Target, acyl carrier protein from an unclassified Pseudomonas: MDYFKSTRRNITPNSRLVEDLYIDSMSLVELVMALNESFAIELPEDEVAQWKTVRDICTSIVSCPHTMS
Starting design, a nanobody: QVQLVESGGGLAKPGGSLRLSCVATGTGFVPLGKGWYRQAPGKDRELVAEILFGGRTNYADSVKGRFTISRDDAKNAVYLQMSDLKSEDTAVYYCNIVALVLLDGSLEVNDYWGQGTRVTVSS

Everything said here about binding is a structure prediction model's plausible guess, complexes and outcomes alike; none of it was measured at the bench.

**Round 1: L32V/V109I**

Counting straight along the chain, L32 sits in CDR1 of the binder, where it rested against I11 and V54 of the target. V109, in CDR3, touched I11, T12 and P13. This round shortened the first side chain and lengthened the second.

The double mutant underperformed the starting design in silico, so the start remained the baseline. V32 kept I11 but lost V54, while I109 held its old contacts and picked up V54 itself. Elsewhere, the binder's N96 lost its hydrogen bond to R8. One inference is that the shorter V32 filled its nonpolar pocket less well, but the two mutations were never separated.

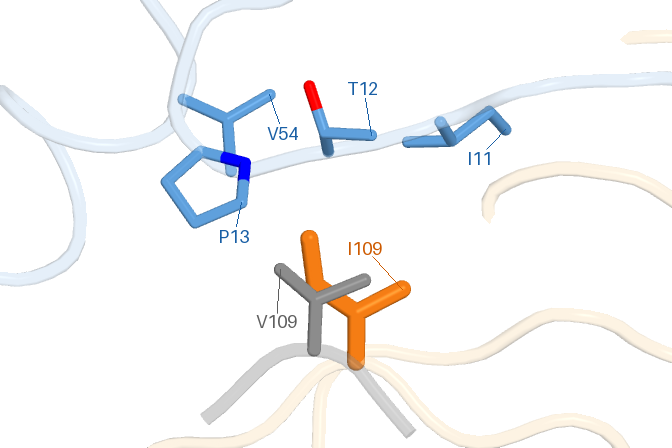
V109I in close-up, with the old side chain in gray, the new one in orange and target residues I11, T12, P13 and V54 in blue. Dashes in these pictures mark polar contacts in a single prediction; the text follows the consensus of the predictions, so the two can differ.

**Round 2: G33V/L52F**

G33, in CDR1, had no side chain to offer and only brushed the target's I11. L52, in CDR2, sat against L21 and Y22. The mutations put a branched nonpolar side chain at 33 and an aromatic ring at 52.

In silico, this pair outperformed the starting design and became the new baseline. V33 now made a fuller contact with I11, and F52 stayed on L21 and Y22. There was a cost: L32 loosened from I11 and V54, and L47 from R8. The likely gain was more nonpolar surface, with an aromatic ring beside Y22, though this round alone could not say which mutation mattered.

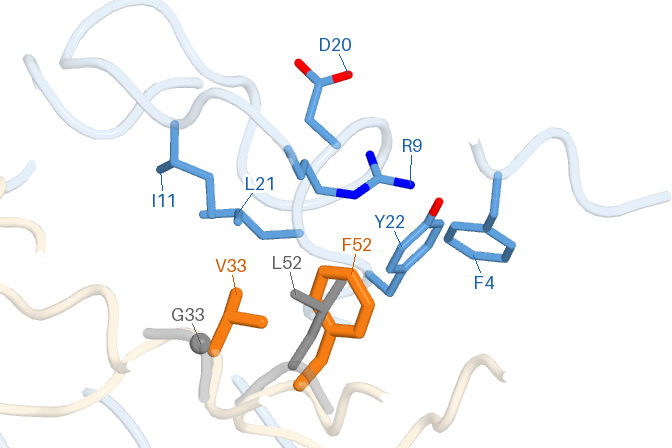
G33V and L52F in close-up, with target residues F4, R9, I11, D20, L21 and Y22.

**Round 3: G105D**

G105 lies in CDR3, at the edge of the interface, where it came only lightly near V62. The mutation gave it a short, negatively charged side chain.

The mutant performed level with the baseline in silico, and the baseline was kept. D105 had the same faint contact with V62 as the glycine before it. The charge probably mattered little because it met almost nothing on the target.

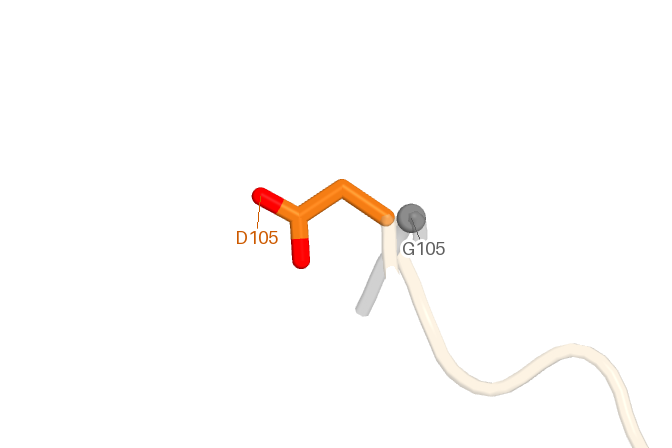
G105D in close-up, with no target residue near enough to be drawn.

**Round 4: F52I/L100K**

F52 was the aromatic residue on L21 and Y22. L100, in CDR3, lay loosely among L35, F39, V54 and I57, all nonpolar. The round replaced the ring with a branched aliphatic chain and the leucine with a lysine.

This double mutant underperformed the baseline by a wide margin in silico and was dropped. The model did not settle on a dependable placement, so new contacts cannot be read. Lysine's positive charge is a poor match for so greasy a neighborhood, which may be part of the reason, but F52I changed at the same time.

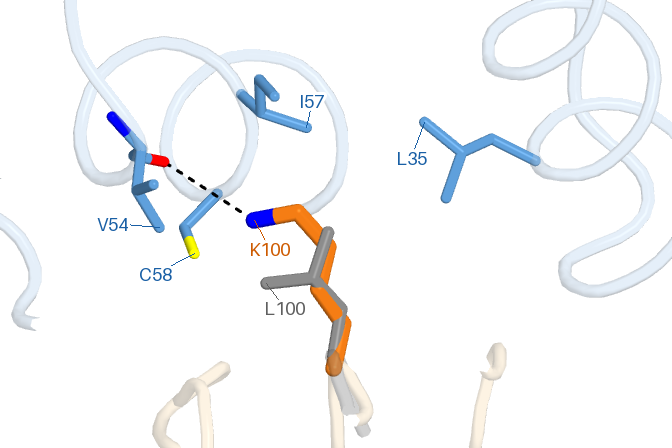
L100K in close-up, with target residues L35, V54, I57 and C58.

**Round 5: G54Y/N58F**

Both positions are in CDR2. G54 grazed S27, and N58 had no steady contact with the target. Each received a large aromatic side chain.

In silico, the pair fell far short of the baseline, which stayed in place. Yet Y54 looked busy: its side chain hydrogen-bonded to the backbone of L21 and it rested on Y22, I23 and S27. F58 still found no lasting partner. Meanwhile F52 lost Y22, and F53 traded A34 for I23 and S27. Bulk at 54 may have disturbed those neighbors, a reminder that added contacts do not guarantee a better prediction.

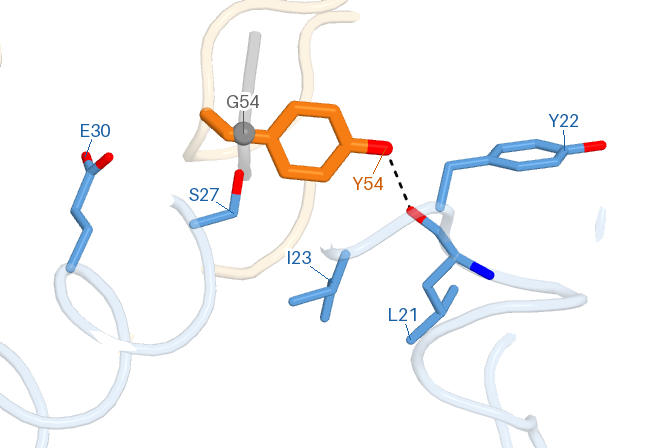
G54Y in close-up, with target residues L21, Y22, I23, S27 and E30.

**Round 6: F53E**

F53, next along CDR2, lay over E30, L31 and A34 on a target helix. Here a negatively charged glutamate took its place.

The mutant underperformed the baseline in silico and was not carried forward. E53 kept only light contacts, with L21, S27 and L31. The probable reason is charge: a carboxylate gains little from nonpolar side chains, and the target's E30 is negative too.

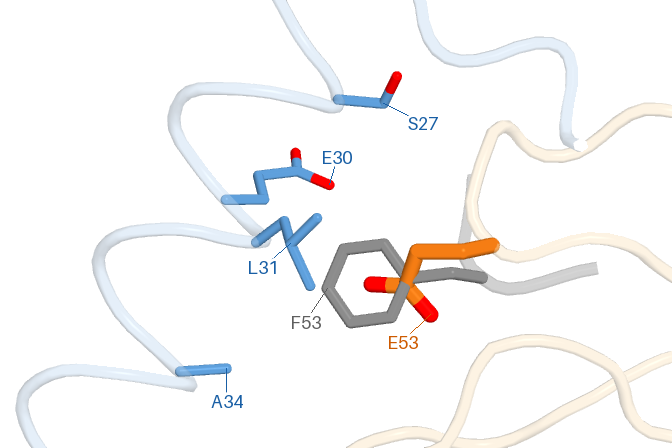
F53E in close-up, with target residues S27, E30, L31 and A34.

**Round 7: F52G**

This round returned to F52, on L21 and Y22, and removed its side chain altogether.

In silico, the glycine mutant underperformed by a large margin, leaving the baseline unchanged. G52 had no steady contact with the target. With a single mutation, the inference is fairly direct: the nonpolar surface supplied by the ring was worth a great deal to the predicted interface.

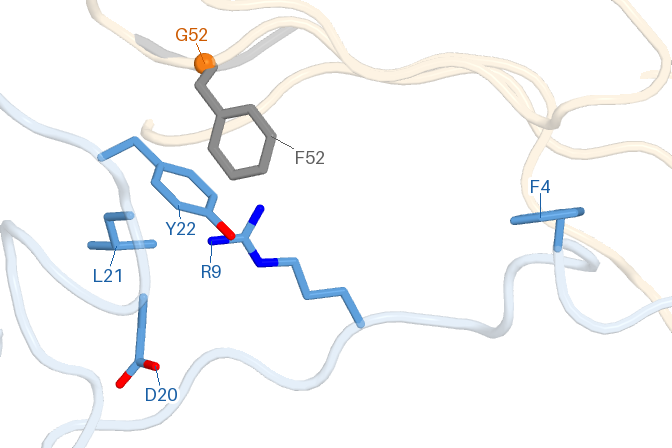
F52G in close-up, with target residues F4, R9, D20, L21 and Y22.

**Round 8: F52L**

The same F52 now became leucine, the residue found there in the starting design, while V33 stayed.

Leucine underperformed phenylalanine in silico, and the baseline held. L52 still touched both L21 and Y22, so a list of partners does not explain the drop. Leucine is nonpolar but smaller and not aromatic, which may make it a weaker match for Y22. This round also isolated position 52: with V33 present, the ring itself helped the prediction.

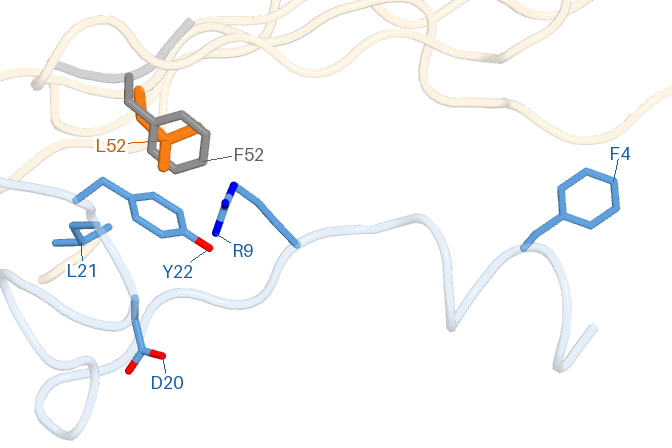
F52L in close-up, with target residues F4, R9, D20, L21 and Y22.

**Round 9: F53I/R56N**

F53 covered E30, L31 and A34, and R56, also in CDR2, lay against Y22. The mutations swapped the ring for an aliphatic chain and the long charged arginine for a short polar asparagine.

Together they underperformed the baseline in silico and were set aside. I53 touched I23 and L31 but no longer E30 or A34, while N56 remained on Y22. Both new side chains are smaller, so a thinner cover over this part of the target is a reasonable guess. How the loss divides between them is unknown.

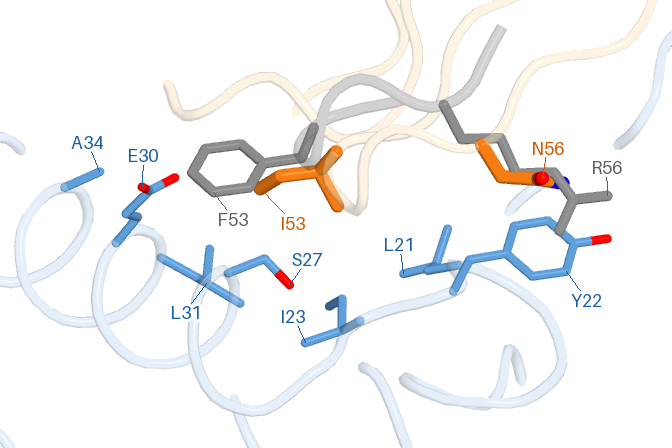
F53I and R56N in close-up, with target residues L21, Y22, I23, S27, E30, L31 and A34.

**Round 10: F52E**

F52, still on L21 and Y22, was replaced by glutamate.

The baseline stood, because this mutant underperformed it heavily in silico. E52 kept Y22 but lost L21. The backbone of F29 gained a hydrogen bond to S38, and F53 exchanged A34 for S27. A charged group is a poor substitute for an aromatic ring against L21, and the new hydrogen bond evidently did not make up for it in the model.

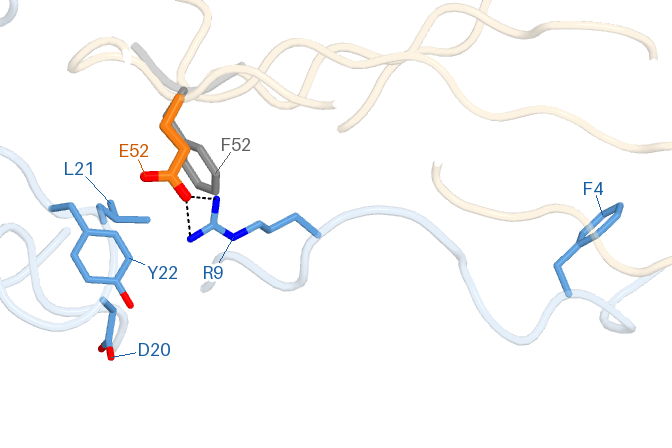
F52E in close-up, with target residues F4, R9, D20, L21 and Y22.

**Round 11: L102H/D111F**

L102, in CDR3, touched F39. D111, farther along the same loop, formed a salt bridge with R8. The round made the first residue polar and exchanged the second's negative charge for an aromatic ring.

In silico, the double mutant underperformed, and the baseline was retained. H102 still met F39 and F111 still leaned on R8, but the salt bridge was gone and the whole pose shifted. Losing the charge that paired with R8 is a plausible cause, though H102 may have contributed.

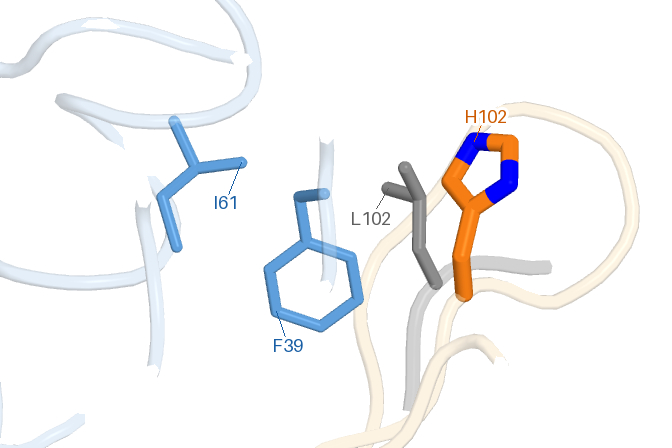
L102H in close-up, with target residues F39 and I61.

**Round 12: L102F**

L102 was changed again, this time alone and to phenylalanine. Its partner beforehand was F39.

The result was a draw in silico, so the baseline did not change. F102 kept F39 and added H66. Both side chains are nonpolar, which probably explains why the model accepted either; the extra contact brought no visible benefit.

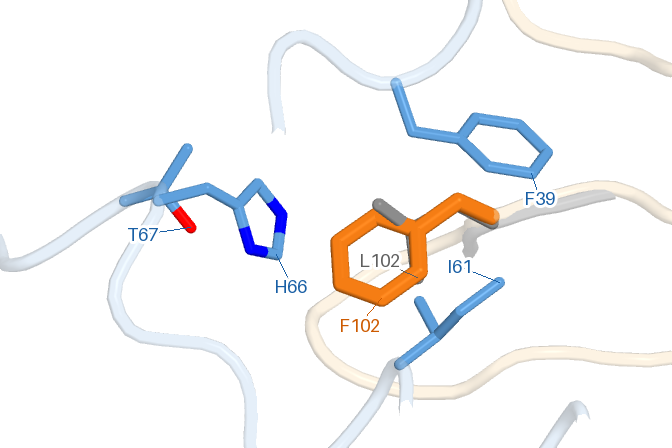
L102F in close-up, with target residues F39, I61, H66 and T67.

**Round 13: V33G/G54N**

V33 was resting on I11, and G54 only skimmed S27. The first mutation restored the original glycine; the second added a polar side chain in CDR2.

This combination underperformed the baseline in silico and went no further. G33 fell back to a slight contact with I11, although L32 regained that residue. N54's side chain hydrogen-bonded to the backbone of Y22, while F53 lost A34. Less nonpolar surface at 33 may have hurt, but N54 clouds the reading.

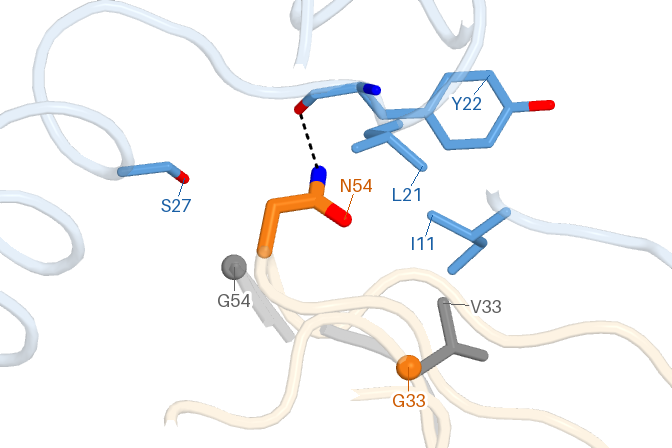
V33G and G54N in close-up, with target residues I11, L21, Y22 and S27.

**Round 14: G28D/G54D**

G28, in CDR1, lay near S38 and F39 with little real contact, and G54 was close to S27. Both glycines became aspartates.

The pair underperformed in silico, leaving the baseline as it was. D28 now touched F39 and D54 touched Y22, while F53 moved from A34 toward S27. Neither acid met a positive partner, so the added charge may have bought little. The contacts do not show which one mattered more.

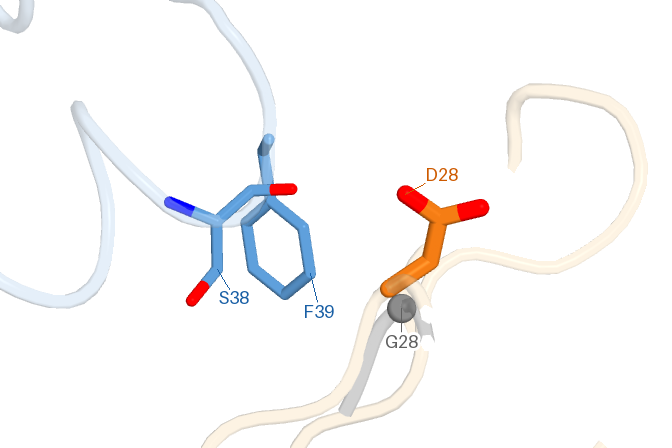
G28D in close-up, with target residues S38 and F39.

**Round 15: L107A**

L107, in CDR3, had broad nonpolar contact with F39, I57, C58 and I61. Alanine cut that side chain down to a single methyl group.

The smaller residue outperformed the baseline in silico and became the new baseline. A107 kept C58 and I61 but gave up F39 and I57. Fewer contacts do not explain a gain; perhaps the leucine was larger than this spot needed, but that is only a guess.

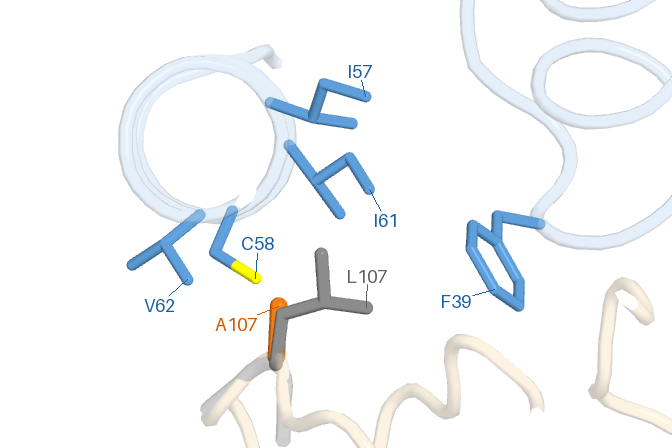
L107A in close-up, with target residues F39, I57, C58, I61 and V62.

**Round 16: F52R/A107L**

F52 still sat on L21 and Y22, and A107 on C58 and I61. This round put a long positive side chain at 52 and returned leucine to 107.

Against the new baseline, the pair underperformed in silico and was left behind. R52 kept L21 and Y22 and its side chain hydrogen-bonded to the backbone of D20, but its charge came close to that of the target's R9. L107 recovered F39, while Y37 lost its hydrogen bond to R8. Repulsion between like charges is one likely factor; the return of leucine may be another.

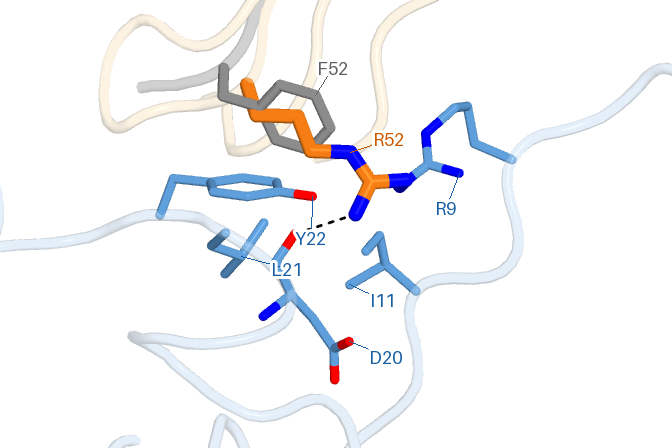
F52R in close-up, with target residues R9, I11, D20, L21 and Y22.

**Round 17: L32G/L102P**

L32 was lightly placed near L21, L31 and V54, and L102 rested on F39 and I61. Glycine replaced the first and proline the second.

In silico, this mutant underperformed the baseline by a wide margin, and the baseline survived. The model offered no placement reliable enough to read contacts from. Both mutations removed nonpolar surface, which may have contributed, but their effects cannot be told apart.

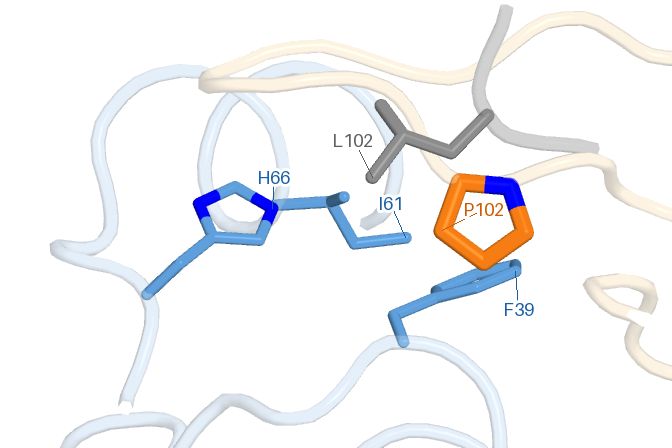
L102P in close-up, laid onto the earlier design's pose, with target residues F39, I61 and H66.

**Round 18: G28D/F53S**

G28 was near S38 and F39, and F53 covered E30, L31 and A34. The mutations placed an acid in CDR1 and a small polar residue in CDR2.

The pair matched the baseline in silico, without displacing it. D28 touched F39, and S53 had only a faint contact with I23. L32 gained L31, and V109 gained T12 and P13. Those new contacts may have offset the lost ring, so this draw does not show that F53 is dispensable on its own.

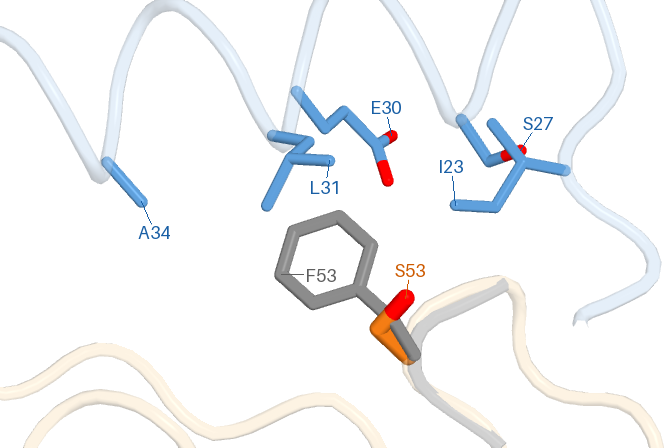
F53S in close-up, with target residues I23, S27, E30, L31 and A34.

**What this target wants from a binder**

The best design overall was the round 15 baseline, which carries G33V, L52F and L107A and outperformed the starting design by a wide margin in silico.

Final design: QVQLVESGGGLAKPGGSLRLSCVATGTGFVPLVKGWYRQAPGKDRELVAEIFFGGRTNYADSVKGRFTISRDDAKNAVYLQMSDLKSEDTAVYYCNIVALVLLDGSAEVNDYWGQGTRVTVSS

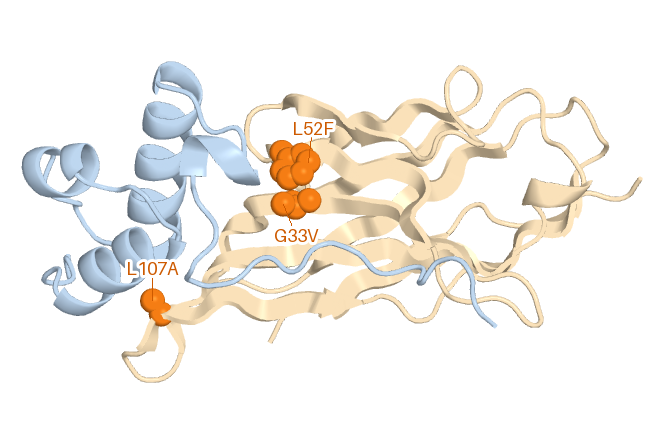
The whole final complex, with the target in pale blue, the binder in pale orange and the side chains that differ from the start as orange spheres.

The clearest lesson is at position 52, facing L21 and Y22. The predictions favor phenylalanine there: leucine alone did worse, and glycine or glutamate alone did much worse. Isoleucine and arginine also sat in losing pairs. Avoid charge or an empty space at this spot.

Next door, position 53 covers E30, L31 and A34. Phenylalanine is the safer choice and glutamate is best avoided, while serine was tolerated alongside G28D. At 54, glycine is favored, since tyrosine, asparagine and aspartate all appeared in losing pairs, even when they added contacts.

In CDR3, the predictions favor a nonpolar side chain at 102 against F39 and I61, with leucine and phenylalanine equally acceptable. At 107, beside C58 and I61, small alanine beat leucine. Leucine at 100 suits the greasy surroundings of I57, and lysine there is a doubtful choice.

Around I11, valine at 33 and 109 looks suitable, but neither was tested alone. R8 calls for a negative partner, which D111 supplies, while Y37 adds a hydrogen bond; the case for D111 rests on one double mutant.

Overall, the predictions favor a well-fitted nonpolar surface with an acid kept for R8, and they caution against counting contacts as a measure of success.